Side-chain changes in an antibody Fv modelled against a DUF2007 domain

The surface covered by the binder consists of two helical stretches, the loop that follows the first of them, and a neighbouring strand. It combines exposed hydrophobic side chains with acidic and basic ones, and belongs to a DUF2007 domain-containing protein from Chloroflexota. All structures and binding effects described here are computed, and none has been measured.

Target sequence: MKWEVFATAPDQLTAESWLGLMRNAGIECKLQPGDTVAFLGVSGLPTRIMARSDYVQNALTVLNAYLGNSNAISSDNETTC

Starting Fv: VH: DVQLQESGPSLVKPSQTLSLTCSVTGDSISSYSWSWIRKFPGNRLEYMGYVSDDGDTGYNPSLKSRISITRDTSKNQYYLDLNSVTTEDTATYYCANRLGTYWGQGTLVTVSA VL: DIVLTQSPATLSVTPGNSVSLSCRASQSVMPVLHWYQQKSHESPRLLIKYSKVRESGIPSRFRGRGRGTRFRLSINSVETEDFGMYFCQQPSLNSSTFGGGTKLEIK

This is the structural model for those sequences.
């Protein structure tokens, strides 16, 4: 099973919060190697997040539910089923 | 079509180790993360733990000192070892993928002197 | 650990009527809650994942709702094949828990 990027957070802090979200949802995720920094803080650059191939749709479902609840992201056409 | 089958002893004495095997057919065990779940008399379900498709594990904290979940990709099997069992470990044991979409039939294990 | 409390413990219903089962979490699980059915002598069957997404092959009469700490499973027009146990699950990686179950039985 391969790791696939399924989302890109606007910065490392947001990406790390999404890892926590995924862990609570039972989905193994990690940040793409090379997108992170540790010195005195976290990167402000876009940070890619990966899940195993068979979890990608579940990860998108969880993330979209979170973002829809938090930000009312209503025009997103990712879907269903 | 993915199928799971539990196997192992149906009777274990207290203080011994309960060892079960889940045999997987229809796909490689490297395609999924795999779990053990048990159902006690009285219909209570308990999540015991998982082994991921790359070999990482996560265990229920209440079992952490006694449980080991391992796999053998060459046999397409994964295993449960539960040490130091008591009569309170009497349950039906299920193997399942962690997504919960494939389950074995379950095997009853009785812990009795 | 997150405790899931299901109510009622037993629900008696005449086929054709609709029911709603409750699952309440001791702390927020967002919309991350699964529902399973288990009939006598069978393995659990995943019905609903992530609060409201029906698993493939599950009839549309099963619907999930809720987020945070309060979740419901609705079964519209209960059929005779629907009787059995229903469990909710929060699936967090190393502390997943199940509710105590609701028995759906014929009235």
């Amino acid at each position: 099973m391969k790791w696939e990027v399924f989302a890109t957070a606007p910065d490392q802090l947001t990406a790390e919060s999404w890892l926590g979200l995924m862990r609570n949802a039972g989905i193994e995720c990690k940040l793409q190697p090379g997108d992170t920094v540790a010195f005195l803080g976290v990167s402000g650059l876009p940070t890619r997040i990966m899940a195993r191939s068979d979890y990608v749709q579940n990860a998108l479902t969880v993330l979209n539910a979170y973002l829809g609840n938090s930000n009312a992201i209503s025009s997103d056409n990712e879907t269903t089923c | 079509d993915v199928q799971l089958q539990e196997s192992g002893p149906s009777l274990v004495k207290p203080s011994q180790t309960l060892s079960l095997t889940c045999s997987v057919t229809g796909d490689s065990i490297s395609s999924y993360s795999w779990s053990w779940i048990r159902k006690f008399p009285g219909n209570r379900l308990e999540y015991m733990g998982y082994v991921s498709d790359d070999g990482d594990t996560g265990y229920n904290p209440s079992l952490k000192s006694r449980i080991s979940i391992t796999r053998d990709t060459s046999k397409n099997q994964y295993y449960l070892d539960l040490n130091s069992v008591t009569t309170e470990d009497t349950a039906t044991y299920y193997c399942a993928n962690r997504l919960g979409t494939y389950w074995g039939q379950g095997t009853l294990v009785t812990v009795s002197a | 650990d997150i405790v899931l409390t299901q109510s009622p413990a037993t629900l008696s219903v005449t086929p054709g009527n609709s029911v709603s089962l409750s699952c309440r979490a001791s702390q927020s699980v967002m919309p991350v809650l699964h529902w399973y059915q288990q009939k006598s002598h069978e393995s659990p069957r995943l019905l609903i994942k992530y609060s409201k997404v029906r698993e493939s092959g599950i009839p549309s009469r099963f619907r999930g709702r809720g987020r945070g700490t309060r979740f419901r499973l609705s079964i519209n027009s209960v059929e005779t094949e629907d009787f059995g146990m229903y469990f909710c699950q929060q699936p967090s990686l190393n502390s997943s828990t199940f509710g105590g179950g609701t028995k759906l039985e014929i009235k």

Numbering is sequential along each chain and follows no antibody scheme. Binder residues are marked VH or VL, and unmarked residues are the target's. Each candidate is built on and compared with the baseline, the best design up to that point.

In the starting model, CDR-L3 lies along the target from Arg23 to Glu28. CDR-L1 and CDR-L2 cover the helical surface that includes Leu21, Ala25, Val62 and Tyr66, while the VH loops face Glu28, Arg52 and Tyr55.

Candidate 1. VH R98N with VL V32I, L93V and N94E is predicted to impair binding. In the baseline, VH Arg98 of CDR-H3 forms a salt bridge with Glu28 and a hydrogen bond to Tyr55, and VL Val32 of CDR-L1 rests on Ala25. In CDR-L3, VL Leu93 lies against Arg23, Gly26, Ile27 and Glu28, and VL Asn94 hydrogen-bonds to Arg23. The candidate cannot be placed reliably on the target. Loss of the arginine's charge or the leucine's reach could be responsible, but the changes cannot be separated. The baseline stays.

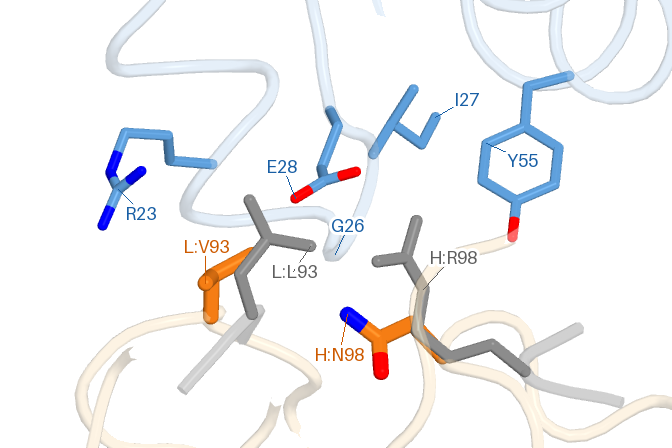
VL L93V and VH R98N beside Arg23, Gly26, Ile27, Glu28 and Tyr55, with old side chains in gray, new ones in orange and target residues in blue. Each close-up shows one of several predicted models, with close polar atoms joined by dashes; the description keeps to bonds found in a majority of the models.

Candidate 2. VH S52N, in CDR-H2, is predicted to be harmless, with no real gain. The serine only grazes Glu28, whereas the longer asparagine donates a hydrogen bond to it. VL Leu93 meanwhile stops packing against Glu28, which may offset the new bond. The change is not retained.

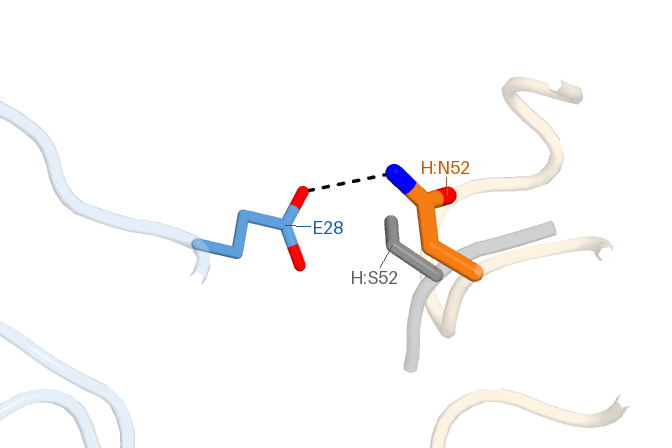
VH S52N next to Glu28.

Candidate 3. VL S92I, in CDR-L3, is predicted to bind far more weakly. The serine sits against Asn24, and with isoleucine the model finds no dependable binding arrangement. A bulky, branched side chain probably fits poorly where the loop runs so close to this polar residue. The serine is kept.

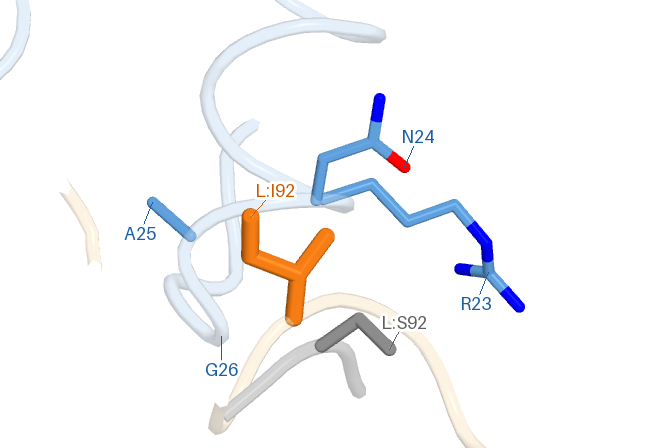
VL S92I laid onto the baseline pose, near Arg23, Asn24, Ala25 and Gly26.

Candidate 4. VL V32I, now alone, leaves predicted binding about the same. The isoleucine keeps the CDR-L1 contact with Ala25 and extends to Val62, but VL Met30 loses its contact with Leu21. One hydrophobic contact seems to be traded for another, and valine stays. This change by itself does not explain candidate 1.

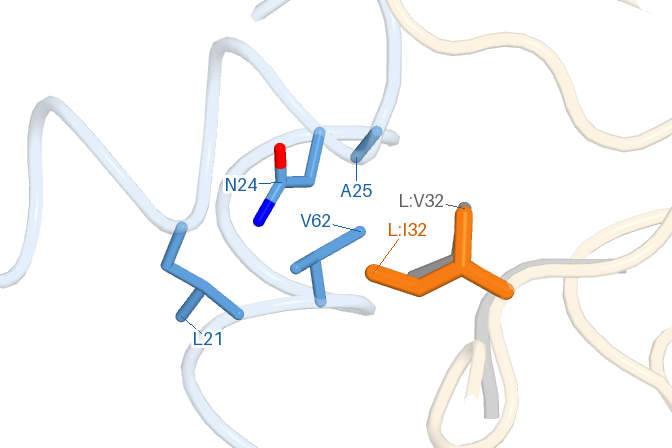
VL V32I among Leu21, Asn24, Ala25 and Val62.

Candidate 5. VH S30F, S52V and D54E with VL L93P come out behind in the prediction. In the baseline, VH Ser30 of CDR-H1 brushes Met1 and VH Ser52 brushes Glu28. VH Asp54 of CDR-H2 pairs with Arg52, although it also lies near the like-charged Glu28. VL Leu93 makes a main-chain hydrogen bond with Arg23, and proline, which has no amide hydrogen and restricts the backbone, could disturb that arrangement. The candidate's placement is too uncertain to test this idea or to blame any single change. None is adopted.

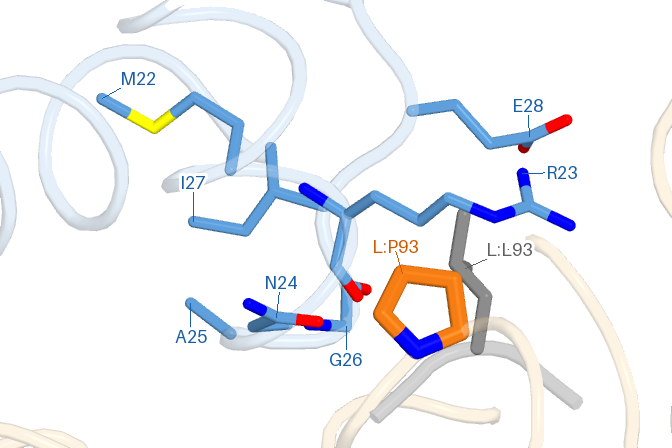
VL L93P laid onto the baseline pose, along the target from Met22 to Glu28.

Candidate 6. VL Q90D, in CDR-L3, is expected to reduce affinity sharply. The glutamine has only a marginal contact with Asn24, yet the aspartate variant yields no trustworthy complex. The contacts do not explain so large an effect. Glutamine here often supports the shape of CDR-L3, which a shorter, charged residue may fail to do. The baseline is unchanged.

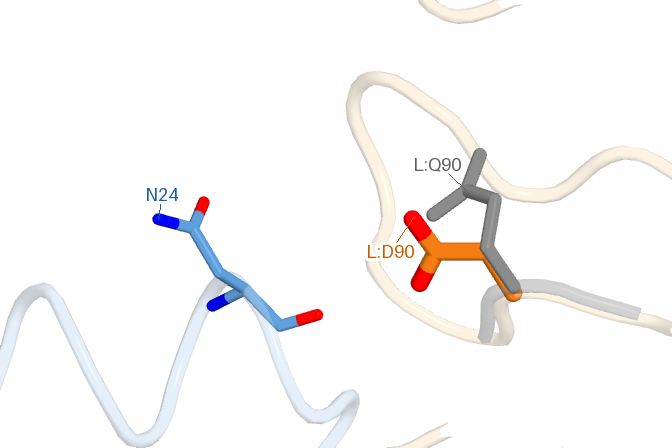
VL Q90D laid onto the baseline pose, beside Asn24.

Candidate 7. VH S31E, in CDR-H1, makes little difference to predicted binding. The serine lies at the edge of the interface, just reaching Met1 and the target's Asp54. The glutamate skims only the latter and finds no partner for its charge. It is not carried forward.

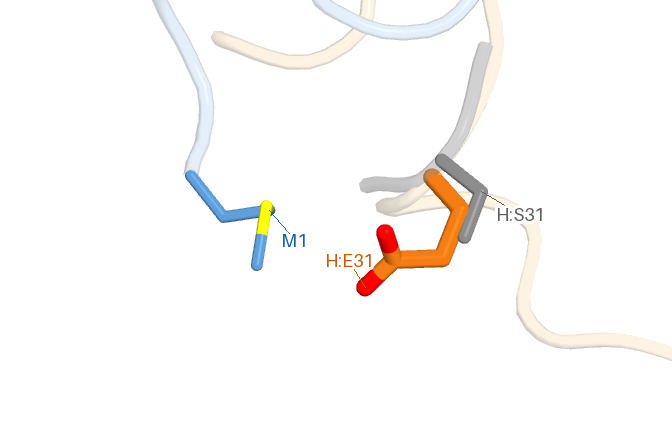
VH S31E near Met1.

Candidate 8. VL V53T, in CDR-L2, comes out level with the baseline in the prediction. Valine and threonine are similar in shape, and each makes only glancing contact with Thr61. The added hydroxyl gains no hydrogen bond to the target, and VL Tyr50 ceases to pack on Thr61 at no evident cost. Valine remains.

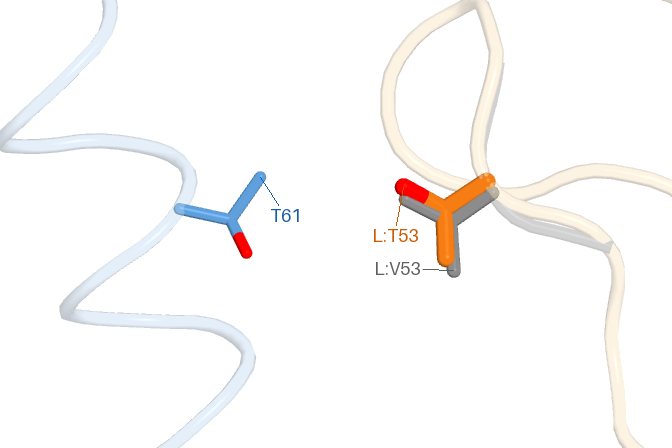
VL V53T beside Thr61, with the old binder laid onto the new pose.

Candidate 9. VH S31G is predicted to be neither helpful nor harmful. Glycine keeps the serine's faint contacts with Met1 and the target's Asp54, and the adjacent VH Tyr32 now rests against that aspartate. The serine side chain appears to contribute little to this CDR-H1 edge, but removing it brings no advantage, so the baseline stands.

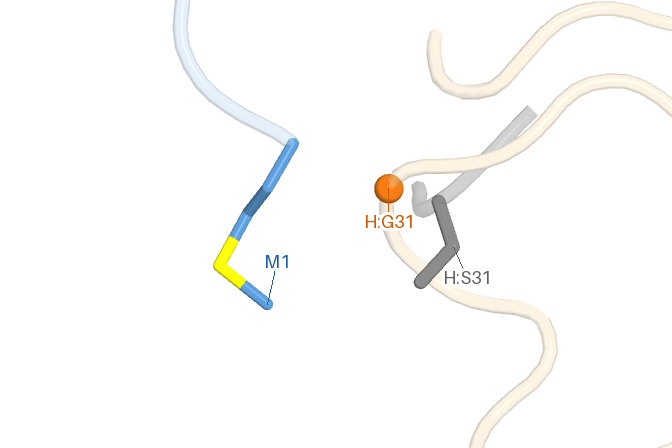
VH S31G near Met1.

Candidate 10. VH S33F, S52N and G58Y with VL P31I are predicted to improve binding. In CDR-H1, VH Ser33 hydrogen-bonds to Glu28, whereas the phenylalanine replacing it packs on Tyr55 and hydrogen-bonds to it through the backbone. In CDR-L1, VL Pro31 contacts Ala65, whereas the isoleucine reaches Leu21 and Tyr66. In CDR-H2, VH Asn52 only grazes Glu28, like the serine before it, and VH position 58 has no steady target contact as either glycine or tyrosine. The binder shifts, bringing VL Val32 against Asn24 and letting framework VL Arg67 bond to the Tyr66 backbone. VH Arg98 loses its bond to Tyr55, VL Tyr50 leaves Asn58, and VL Leu93 leaves Glu28. Better cover of hydrophobic surface is a plausible reason for the gain, though no single change can be credited. All four enter the baseline.

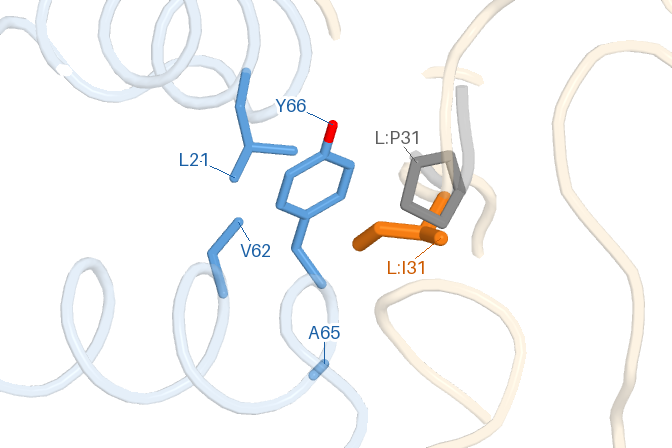
VL P31I among Leu21, Val62, Ala65 and Tyr66, with the old binder laid onto the new pose.

Candidate 11. VL Y50G, P91Q, S92N and N94S are predicted to impair binding severely. In the baseline, VL Tyr50 of CDR-L2 covers Thr61 and Val62. In CDR-L3, VL Pro91 rests on Ala25, VL Ser92 packs on Asn24 and shares a main-chain hydrogen bond with it, and VL Asn94 just reaches Arg23. No convincing complex emerges for the candidate. Removing an aromatic ring and remodelling a closely fitted loop could both contribute. The set is discarded.

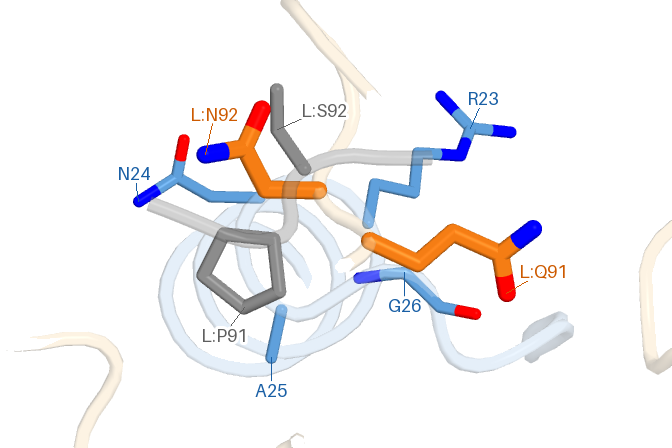
VL S92N and P91Q beside Arg23, Asn24, Ala25 and Gly26.

Candidate 12. VL V29A, in CDR-L1, is predicted to bind more weakly. The valine lightly touches Asn24, and the alanine has no lasting contact with the target. Elsewhere, VH Phe33 gains packing on Glu28, VL Gln90 bonds to the Asn24 backbone, and VL Pro91 makes a main-chain bond with Gly26. These gains do not account for the decline, which may reflect poorer internal support for the loop. Valine is retained.

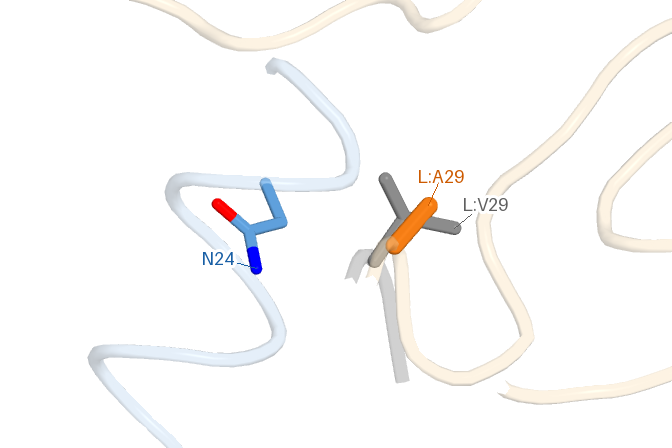
VL V29A near Asn24.

Candidate 13. VL N94D, in CDR-L3, is expected to enhance affinity. The baseline asparagine is barely in contact with Arg23, while the aspartate packs against it and forms a salt bridge. VL Leu93 also regains its contact with Glu28. Because the two side chains are almost the same size, the added negative charge is the likely cause. The glutamate of candidate 1 came with other changes and gives no clean comparison. VL Asp94 joins the baseline.

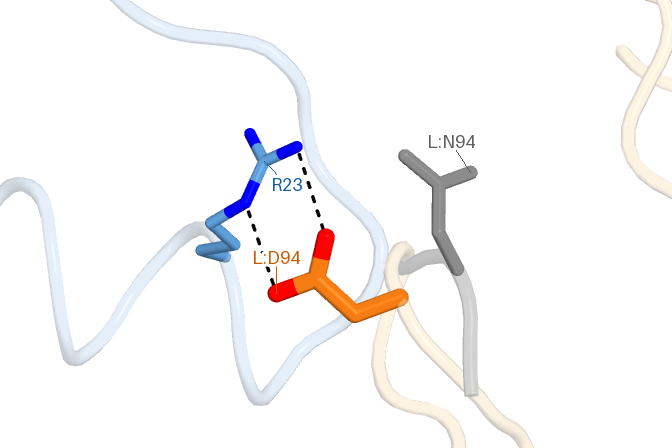
VL N94D next to Arg23.

Candidate 14. VH S31N, in CDR-H1, comes out behind the baseline in the prediction. Serine and asparagine make the same faint contacts with the target's Met1, Asp54 and Tyr55. VH Asp53 now lies close to Glu28, and repulsion between them may contribute. Since glutamate and glycine are tolerated here on the earlier baseline, side-chain size alone is an unlikely explanation. Serine stays.

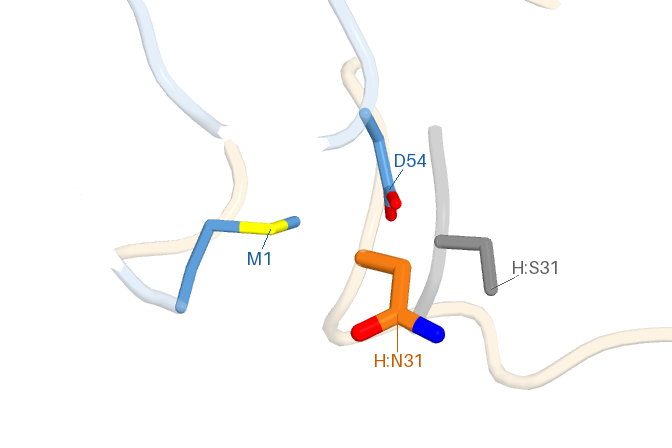
VH S31N near the target's Met1 and Asp54.

Candidate 15. VL M30F, in CDR-L1, is predicted to bind much more tightly. The methionine contacts Leu21, Asn24 and Tyr66, while the phenylalanine lies on Leu21, Ala65 and Tyr66. A rigid aromatic ring probably suits this hydrophobic patch better than a flexible chain does. The binder shifts again, so that VL Ile31 meets Ala65, VH Phe33 meets Arg52, and VH Leu99 moves from Asn58 to the target's Asp54. The backbone bond from VH Phe33 to Tyr55 and the salt bridge from VH Asp54 to Arg52 are lost. The change is adopted.

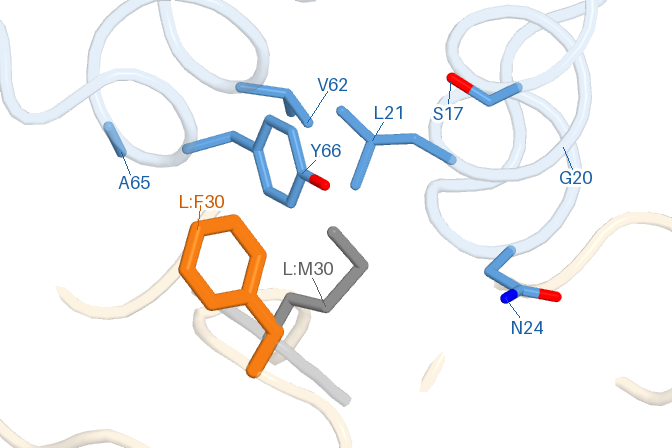
VL M30F beside Leu21, Asn24, Val62, Ala65 and Tyr66.

Candidate 15 is the best design overall. It carries VH S33F, S52N and G58Y with VL M30F, P31I and N94D. It is predicted to bind far more tightly than the starting Fv, and its interface is modelled with confidence.

Final Fv: VH: DVQLQESGPSLVKPSQTLSLTCSVTGDSISSYFWSWIRKFPGNRLEYMGYVNDDGDTYYNPSLKSRISITRDTSKNQYYLDLNSVTTEDTATYYCANRLGTYWGQGTLVTVSA VL: DIVLTQSPATLSVTPGNSVSLSCRASQSVFIVLHWYQQKSHESPRLLIKYSKVRESGIPSRFRGRGRGTRFRLSINSVETEDFGMYFCQQPSLDSSTFGGGTKLEIK

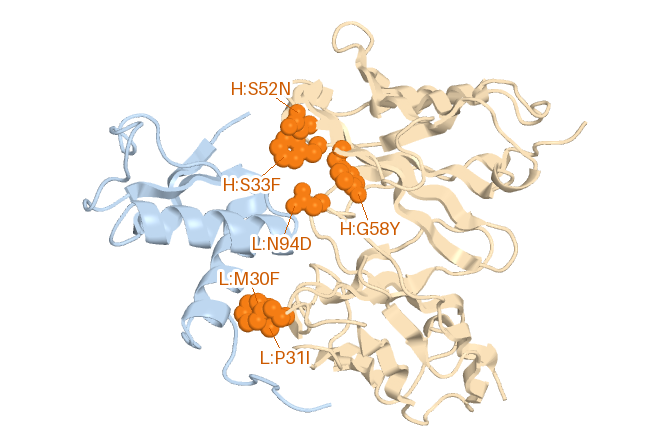
The final complex, with the target in pale blue, the binder in pale orange and the side chains that differ from the start as orange spheres.

For this target, the predictions favor an aromatic residue at VL 30 over Leu21, Ala65 and Tyr66, and an aspartate at VL 94 opposite Arg23. Each is supported by a single change. In the final model, aliphatic residues at VL 31 and 32 cover Ala65 and Ala25, VL Tyr50 spans Ala25, Asn58 and Val62, and framework VL Lys49 bonds to Asn58. A small serine at VL 92 and a leucine at VL 93 hold CDR-L3 along the stretch from Arg23 to Glu28.

On the VH side, the model places Phe33 and Leu99 against the target's Tyr55, and Arg98 bonds to that tyrosine and to the Gly26 backbone. VH Asp53 pairs with Arg52, and VH Asn52 bonds to Glu28. The individual value of these contacts is less certain.

The predictions argue against a bulky branched residue at VL 92, aspartate at VL 90, alanine at VL 29 and asparagine at VH 31. Replacing VH Arg98, VL Tyr50, VL Pro91 or VL Leu93 also looks risky, although that evidence comes only from combined changes. An added contact is not enough in itself, and a residue with little target contact is not necessarily free to vary.